# Side-chain substitutions in a minibinder against a bacterial Rieske domain-containing protein

Target sequence: MLHMATWEKICSIADIPQGQRKSFPLGALDILVVSAGKHFYACSNECPVGGESLEDGDLQGHVMRCQAHSCRTDLSNGKCLSEADLEIAIFPLELRDGWIWVKA

Starting minibinder: SNLFKSLPAFFWFFDSPEEIAAVISLIEEARKGAKEVVRDVGDKTITVKREEDKEENAYVYTITVLDKKDGDEFSITLREPIDDQ

This is the structural model for those sequences.
């Protein structure tokens, strides 16, 4: 079966207060949705270094620090700031009718 | 109309009641037929674009707020069925 990225309705905007985040299973993916400032980000819920969940990490701005190894990931582009050449997937995100939608 | 029922979910994105009032006014202009309307409010530029989604038989309104001081920008969309379906 050919996988085609599609827009999926994830949750209401109110479900993720400013500065908070939640993970959502979407098929085989575990997607992290993060509210920071006036923006929402959608990324793989995995530390680029060890694959650990990012959901319980320390968020400062749009930079997530992994709880397991203190590795920092920039959620705006998926790049690891602590180790060169590591990154995680970033997904397109839209805010529609009070809902968060992610293309994955 | 139903278009404005979801708008309060977005109020926290705005820095002032004047910005919210402008958004509402621009949406009303777009509902009357304008495909794109733009207004400067303080240090922000607010744009409302209306497009037709023929697959879903709805108008799609995209509201974009650009902060002219730092170039930061966010967008939201609101949908309105054309025949109230």
């Amino acid at each position: 079966m050919l996988h085609m990225a599609t827009w999926e309705k994830i949750c209401s905007i109110a479900d993720i207060p400013q500065g908070q985040r939640k993970s959502f299973p979407l098929g085989a993916l575990d997607i992290l949705v993060v509210s920071a400032g006036k923006h929402f980000y959608a990324c793989s819920n995995e530390c680029p270094v060890g694959g650990e969940s990012l959901e319980d990490g320390d968020l400062q701005g749009h930079v997530m620090r992994c709880q397991a190894h203190s590795c920092r990931t920039d959620l705006s582009n998926g790049k690891c700031l602590s180790e060169a050449d590591l990154e995680i997937a970033i997904f397109p995100l839209e805010l529609r009718d009070g809902w968060i939608w992610v293309k994955a | 109309s139903n278009l404005f029922k979801s708008l309060p979910a977005f109020f926290w994105f705005f820095d002032s009641p004047e910005e919210i009032a402008a958004v509402i006014s621009l949406i009303e202009e777009a509902r009357k037929g304008a495909k794109e309307v733009v207004r400067d409010v303080g240090d922000k530029t607010i744009t409302v674009k209306r497009e037709e989604d023929k697959e879903e038989n709805a108008y799609v309104y995209t509201i974009t707020v650009l902060d002219k001081k730092d170039g930061d920008e966010f967008s939201i969309t609101l949908r309105e069925p054309i025949d109230d379906q």

All structures and changes in binding described here were computed predictions, not laboratory measurements.

## I76V and L78D

The first design altered strand 4 of the binder, where I76 rested against target L95 and L78 grazed target D97. Predicted binding was much weaker, and the starting sequence remained the template. No reliable pose emerged, so the cause could have been the smaller hydrophobic side chain, the new carboxylate near an acidic target loop, or both.

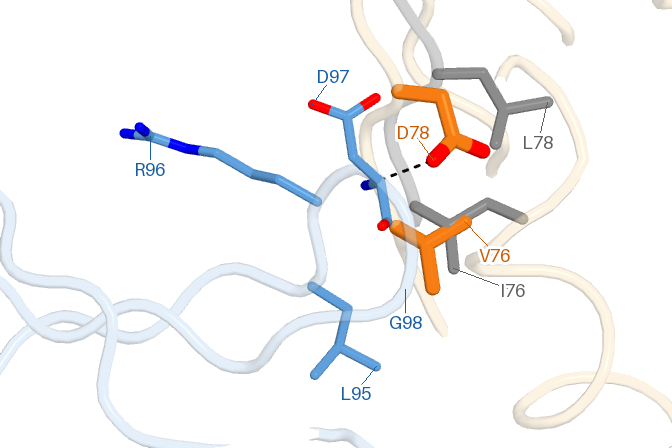
I76V and L78D near target L95, R96, D97 and G98, with old side chains in gray, new ones in orange and target residues in blue. Throughout, dashed lines are the polar contacts of just the one model drawn; the text goes by what most predictions agree on, which may be fewer bonds.

## K44E and D72S

Binder K44, on strand 2, lay near the like charge of target K38, while D72, on strand 4, hydrogen-bonded to target H39. Replacing both weakened the modelled interaction greatly, and neither substitution was kept. The binder could not be placed with confidence. Any relief of charge repulsion may have been outweighed by disturbing the histidine contact.

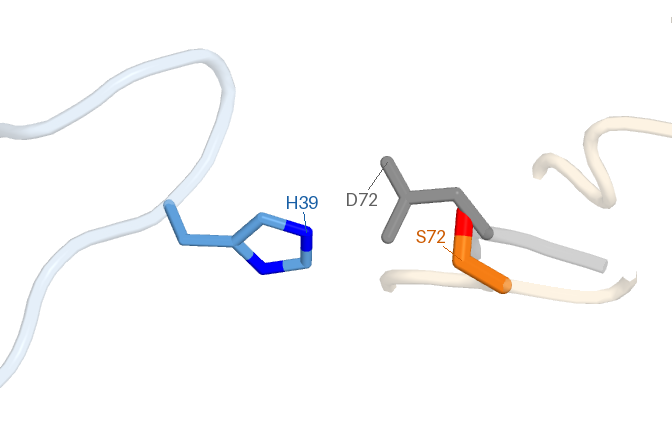
D72S beside target H39, with the variant overlaid on the template's pose.

## I76F

Binder I76, the strand 4 neighbour of target L95, was next changed to phenylalanine. This design far outperformed the template in silico and replaced it. F76 met the same leucine and gained no new partner, so the broader aromatic ring probably made an existing hydrophobic contact fit more closely.

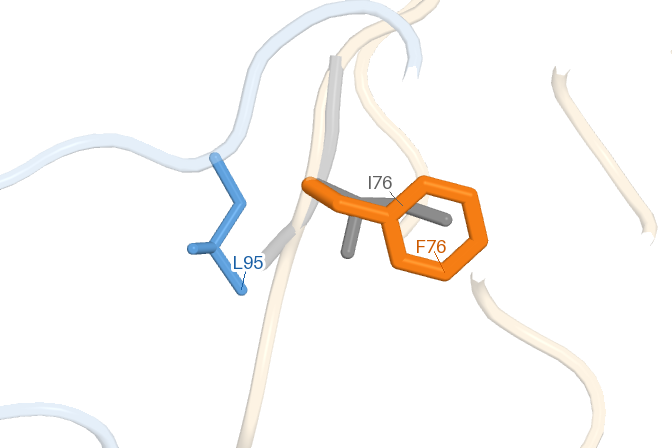
I76F beside target L95.

## F13I and D15P

In binder helix 1, F13 lay against target K38, F40 and L95 and hydrogen-bonded through its backbone to K38. The nearby loop residue D15 formed a salt bridge with that lysine. With both replaced, predicted binding was weaker, and the template stood. I13 only brushed the lysine and P15 had no lasting contact, so the loss plausibly reflected a looser hold on target K38.

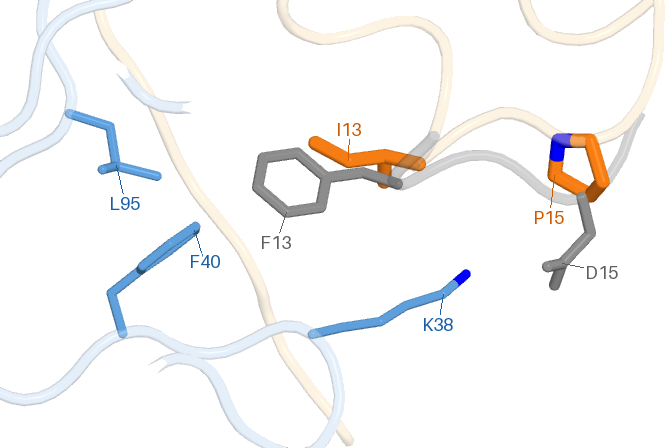
F13I and D15P with target K38, F40 and L95.

## F13Q and L78F

Binder F13, which covered target K38, F40 and L95, became glutamine, and L78, at the fringe of target D97, became phenylalanine. The design underperformed heavily in silico and was dropped. Q13 hydrogen-bonded to the backbone of target K38 but lost the nonpolar packing. F78 settled against target D97, while binder S6 and F10 lost touch with it. Either polarity at position 13 or crowding at 78 could have been responsible.

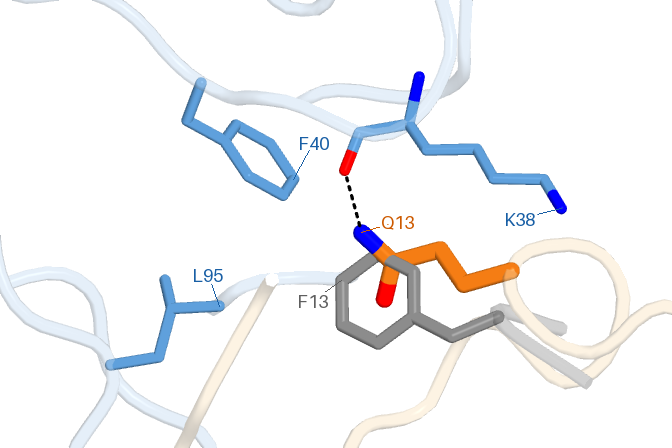
F13Q with target K38, F40 and L95.

## F13L and T77S

Leucine replaced binder F13 at the same patch, and serine replaced T77, which paired backbone to backbone with target L95 and D97 and made a further hydrogen bond to the L95 backbone. The modelled interaction got stronger, and this design became the template. L13 retained only the contacts with target K38, and S77 only the backbone pairing. The contacts did not explain the gain, and neither substitution was tested alone.

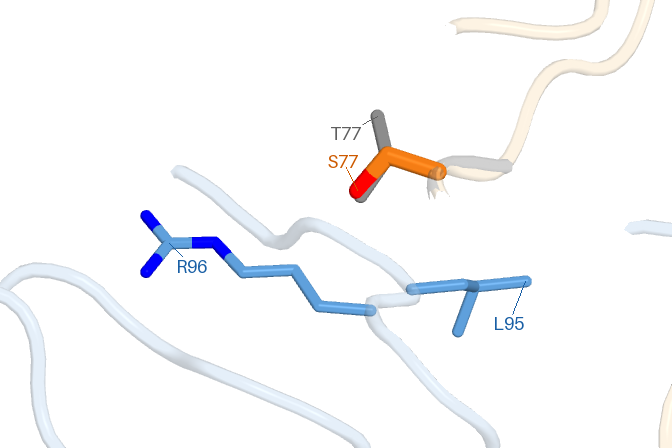
T77S beside target L95 and R96.

## F10Y and L13F

Binder F10, in helix 1, sat against target I13, L95, D97 and G98. It became tyrosine, while L13, beside target K38, reverted to phenylalanine. Predicted binding was essentially unchanged, so the template stayed. Y10 hydrogen-bonded to the backbone of target D97 and G98, and F13 again reached target F40 and L95. These added contacts apparently brought no net benefit.

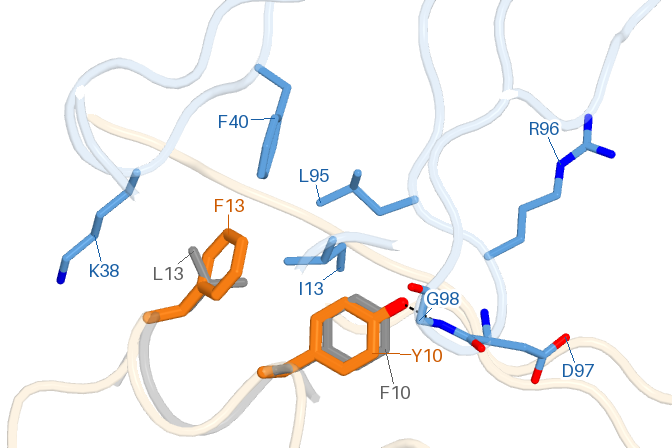
F10Y and L13F among target I13, K38, F40, L95, D97 and G98.

## D72P

Proline replaced binder D72, which leaned on target H39 and hydrogen-bonded to it. The modelled interaction weakened, and aspartate was retained. P72 made no persistent contact, although binder E73 gained a salt bridge to target K38. The lost histidine contact was a likely cause, and proline may also have distorted the strand.

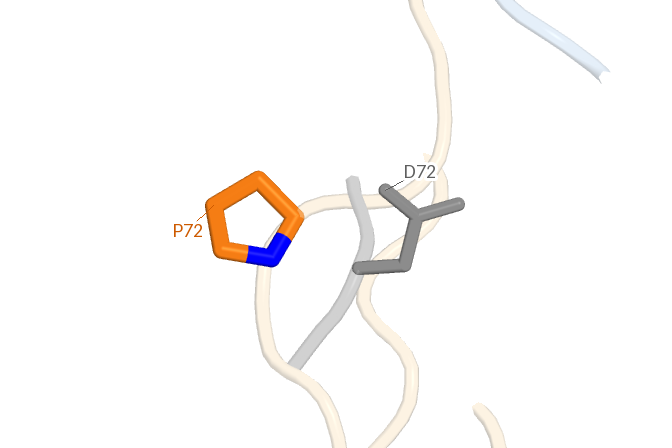
D72P, with the template binder overlaid on the new pose and no target residue near enough to draw.

## A9L and S77E

Binder A9, in helix 1, skimmed target I13 and G98, and S77 paired with the target backbone at L95 and D97. Enlarging both made predicted binding far weaker, and the design was set aside. L9 pressed on target G98, and binder W12 lost contact with target I13. E77 kept the pairing and touched target R96, but lay near target E94. Crowding and charge repulsion were both plausible causes.

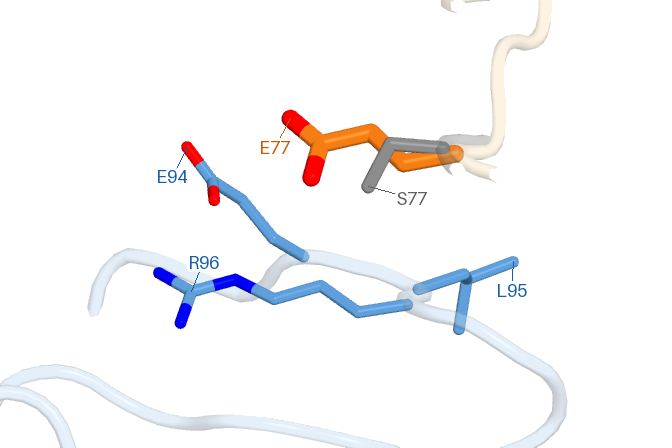
S77E with target E94, L95 and R96.

## F10T

Threonine replaced the ring of binder F10, which spanned target I13, L95, D97 and G98. The design performed about as well as the template in silico and was not adopted. T10 made only glancing contact with target I13, suggesting that the ring contributed less than its extensive packing implied.

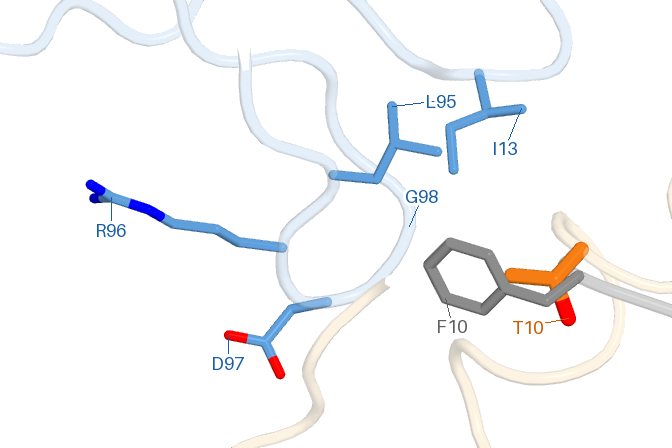
F10T near target I13, L95, D97 and G98.

## S6K and W12R

In binder helix 1, S6 touched target D97, and W12 lay against target I13, K38 and F40. With basic residues at both positions, predicted binding was stronger, and the design became the template. K6 added a salt bridge to target D97. R12 rested on target P17 and F40 and hydrogen-bonded to target S35 and the I16 backbone. Both long side chains seemed suited to these polar partners, though their contributions could not be separated.

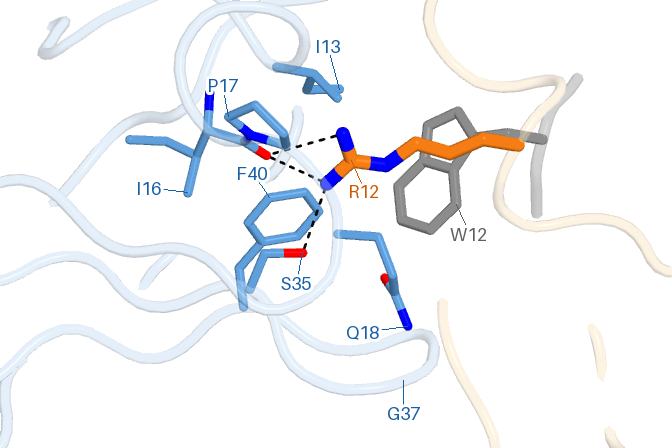
W12R among target I13, I16, P17, Q18, S35 and F40.

## F10Y and D53S

Tyrosine again replaced binder F10 against target I13, L95, D97 and G98, now with serine at D53, a strand 2 position without a regular target partner. The modelled interaction held steady, and the template was kept. Y10 again bonded to the backbone of target D97 and G98, S53 stayed unengaged, and binder R12 lost its packing on target F40. The new hydrogen bonds may only have repaid the cost of removing water from the hydroxyl.

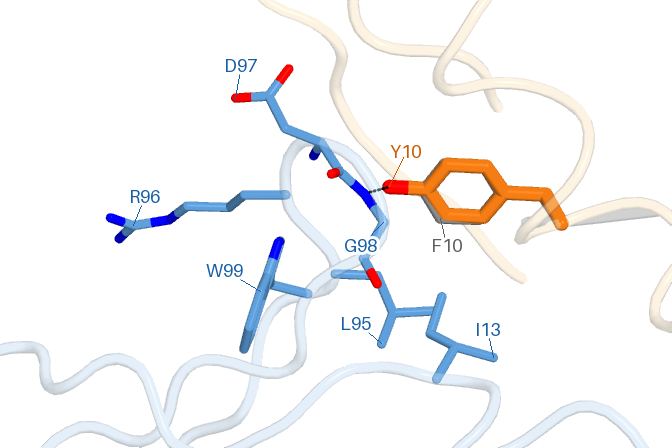
F10Y near target I13, L95, D97, G98 and W99.

## F74R

Binder F74, on strand 4, lay along target K38. Arginine there left predicted binding about the same and was not carried forward. R74 still packed against the lysine, although binder L13 lost its backbone hydrogen bond and binder K44 no longer sat near that charge. Arginine's long hydrocarbon stem probably stood in for the ring.

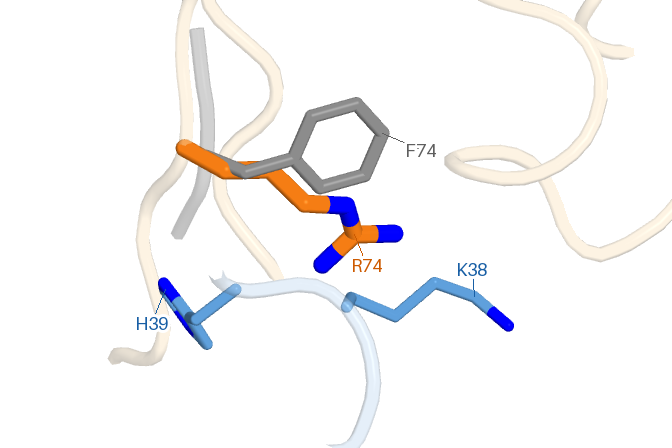
F74R beside target K38 and H39.

## K6R and F10R

Arginine replaced both binder K6, the salt-bridge partner of target D97, and F10, which lay on target I13, L95, D97 and G98. The design underperformed the template by a wide margin in silico and was rejected. No dependable pose was obtained. Since K6R preserved the charge, a charged group facing hydrophobic residues at position 10 was the likelier cause, though it was not isolated.

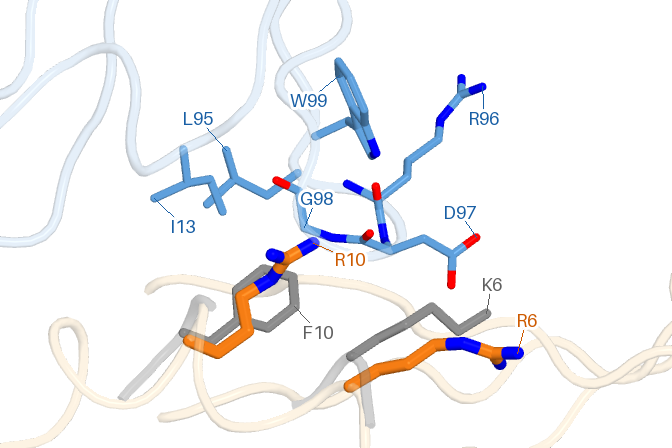
K6R and F10R near target I13, L95, R96 and D97, with the variant overlaid on the template's pose.

## F11P and R12P

Prolines replaced binder F11, which had no stable target contact, and R12, which engaged target I16, P17, S35 and F40. Predicted binding was weaker, leaving the template in place. P12 touched only target Q18, and binder F10 lost contact with target D97 and G98. Besides removing the arginine's hydrogen bonds, consecutive prolines probably disturbed helix 1.

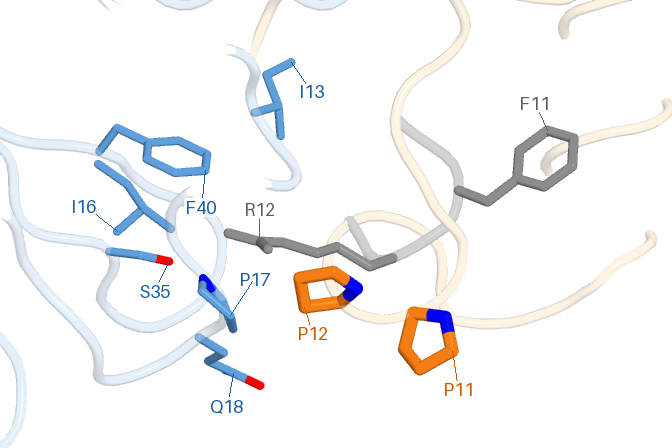
F11P and R12P near target I16, P17, Q18, S35 and F40.

## D15L and F76M

This design changed binder D15, salt-bridged to target K38, and F76, seated on target L95. The modelled interaction became much weaker, and both substitutions were discarded. M76 still touched the leucine, but L15 found no steady partner. The binder shifted, bringing its F14 against target G37 and K38 and breaking the bond from its R12 to target I16. Losing the salt bridge, the rigid ring or both may have allowed the slip.

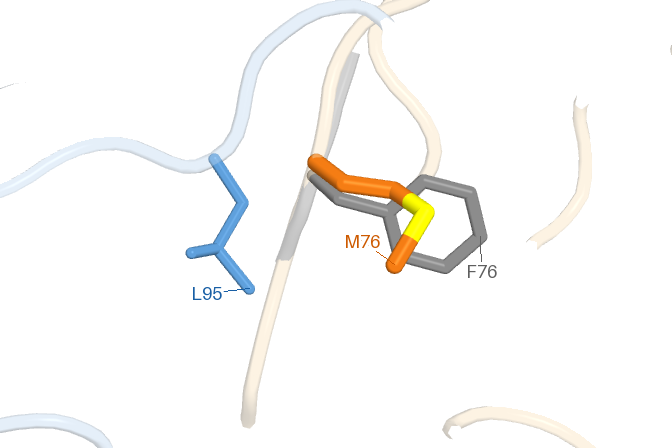
F76M beside target L95.

## F10L

Leucine was next placed at binder F10, the neighbour of target I13, L95, D97 and G98. Predicted binding hardly moved, and phenylalanine stayed. L10 contacted only target I13. As with threonine, the wider reach of the ring appeared dispensable.

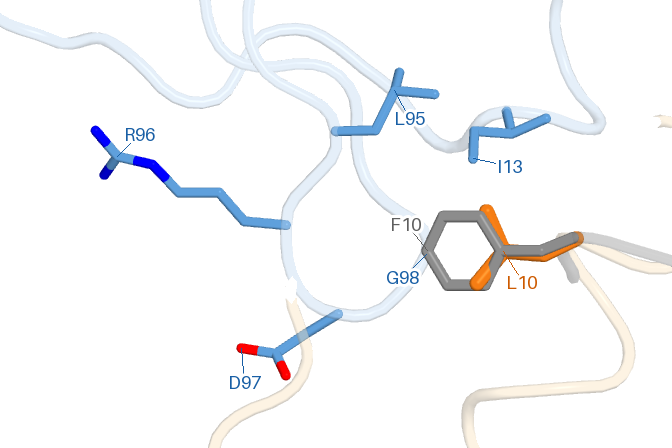
F10L near target I13, L95, D97 and G98.

## F74D

Aspartate replaced binder F74 alongside target K38. The design underperformed in silico and was not kept. D74 hydrogen-bonded to target H39 and formed no salt bridge with the lysine, while binder L13 lost its backbone hydrogen bond. Because F74R had lost that bond without penalty, the missing packing against target K38 was the more likely explanation.

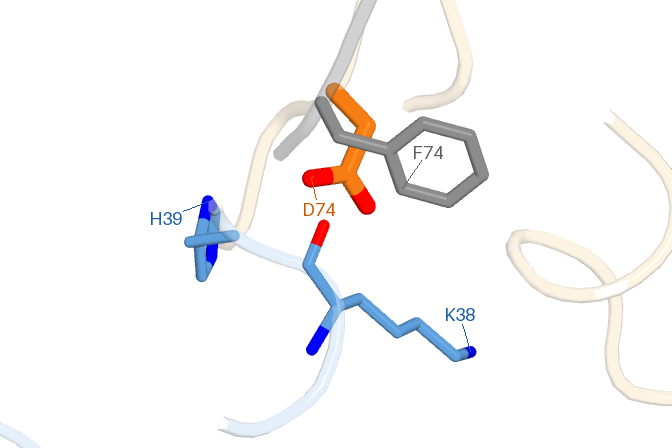
F74D beside target K38 and H39.

## D15W

Binder D15, the loop's ionic partner for target K38, was changed alone to tryptophan. Predicted binding was far weaker, and the template was retained. W15 made no sustained contact, the pose moved, and binder K6 lost its salt bridge to target D97. The aspartate probably helped fix the binder's orientation, consistent with the losses in the proline and leucine designs.

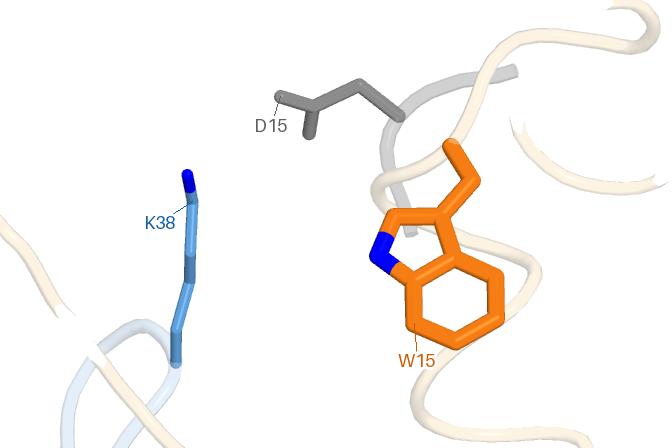
D15W beside target K38.

## The design with S6K, W12R, F13L, I76F and T77S

The best design overall carried these five substitutions, and its predicted binding was far stronger than that of the starting minibinder, with a confidently modelled interface.

Final sequence: SNLFKKLPAFFRLFDSPEEIAAVISLIEEARKGAKEVVRDVGDKTITVKREEDKEENAYVYTITVLDKKDGDEFSFSLREPIDDQ

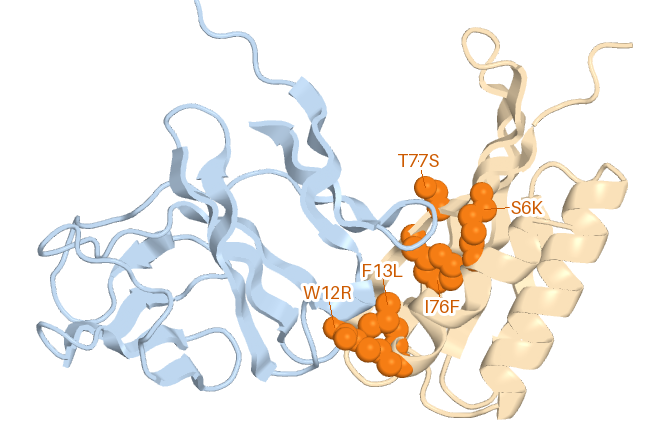
The final complex, with the target in pale blue, the binder in pale orange and side chains that differ from the start as orange spheres.

## What the predictions favored

On binder strand 4, the predictions favored phenylalanine at position 76 against target L95, the only gain traced to a single substitution. They also favored a small residue at 77, whose backbone paired with target L95 and D97, a side chain at 74 long enough to lie along target K38, and aspartate at 72 for target H39. In the binder's loop, aspartate at 15 suited target K38, and every design lacking it underperformed in silico.

In binder helix 1, the preferred combination was lysine at 6 for target D97, arginine at 12 for target S35 and the I16 backbone, and leucine or phenylalanine at 13. Position 10 tolerated uncharged residues of several sizes.

The features to avoid, inferred mostly from paired substitutions, were acidic residues at binder positions 74, 77 and 78, arginine at 10, glutamine at 13, added bulk at 9, and prolines in the segments that meet the target.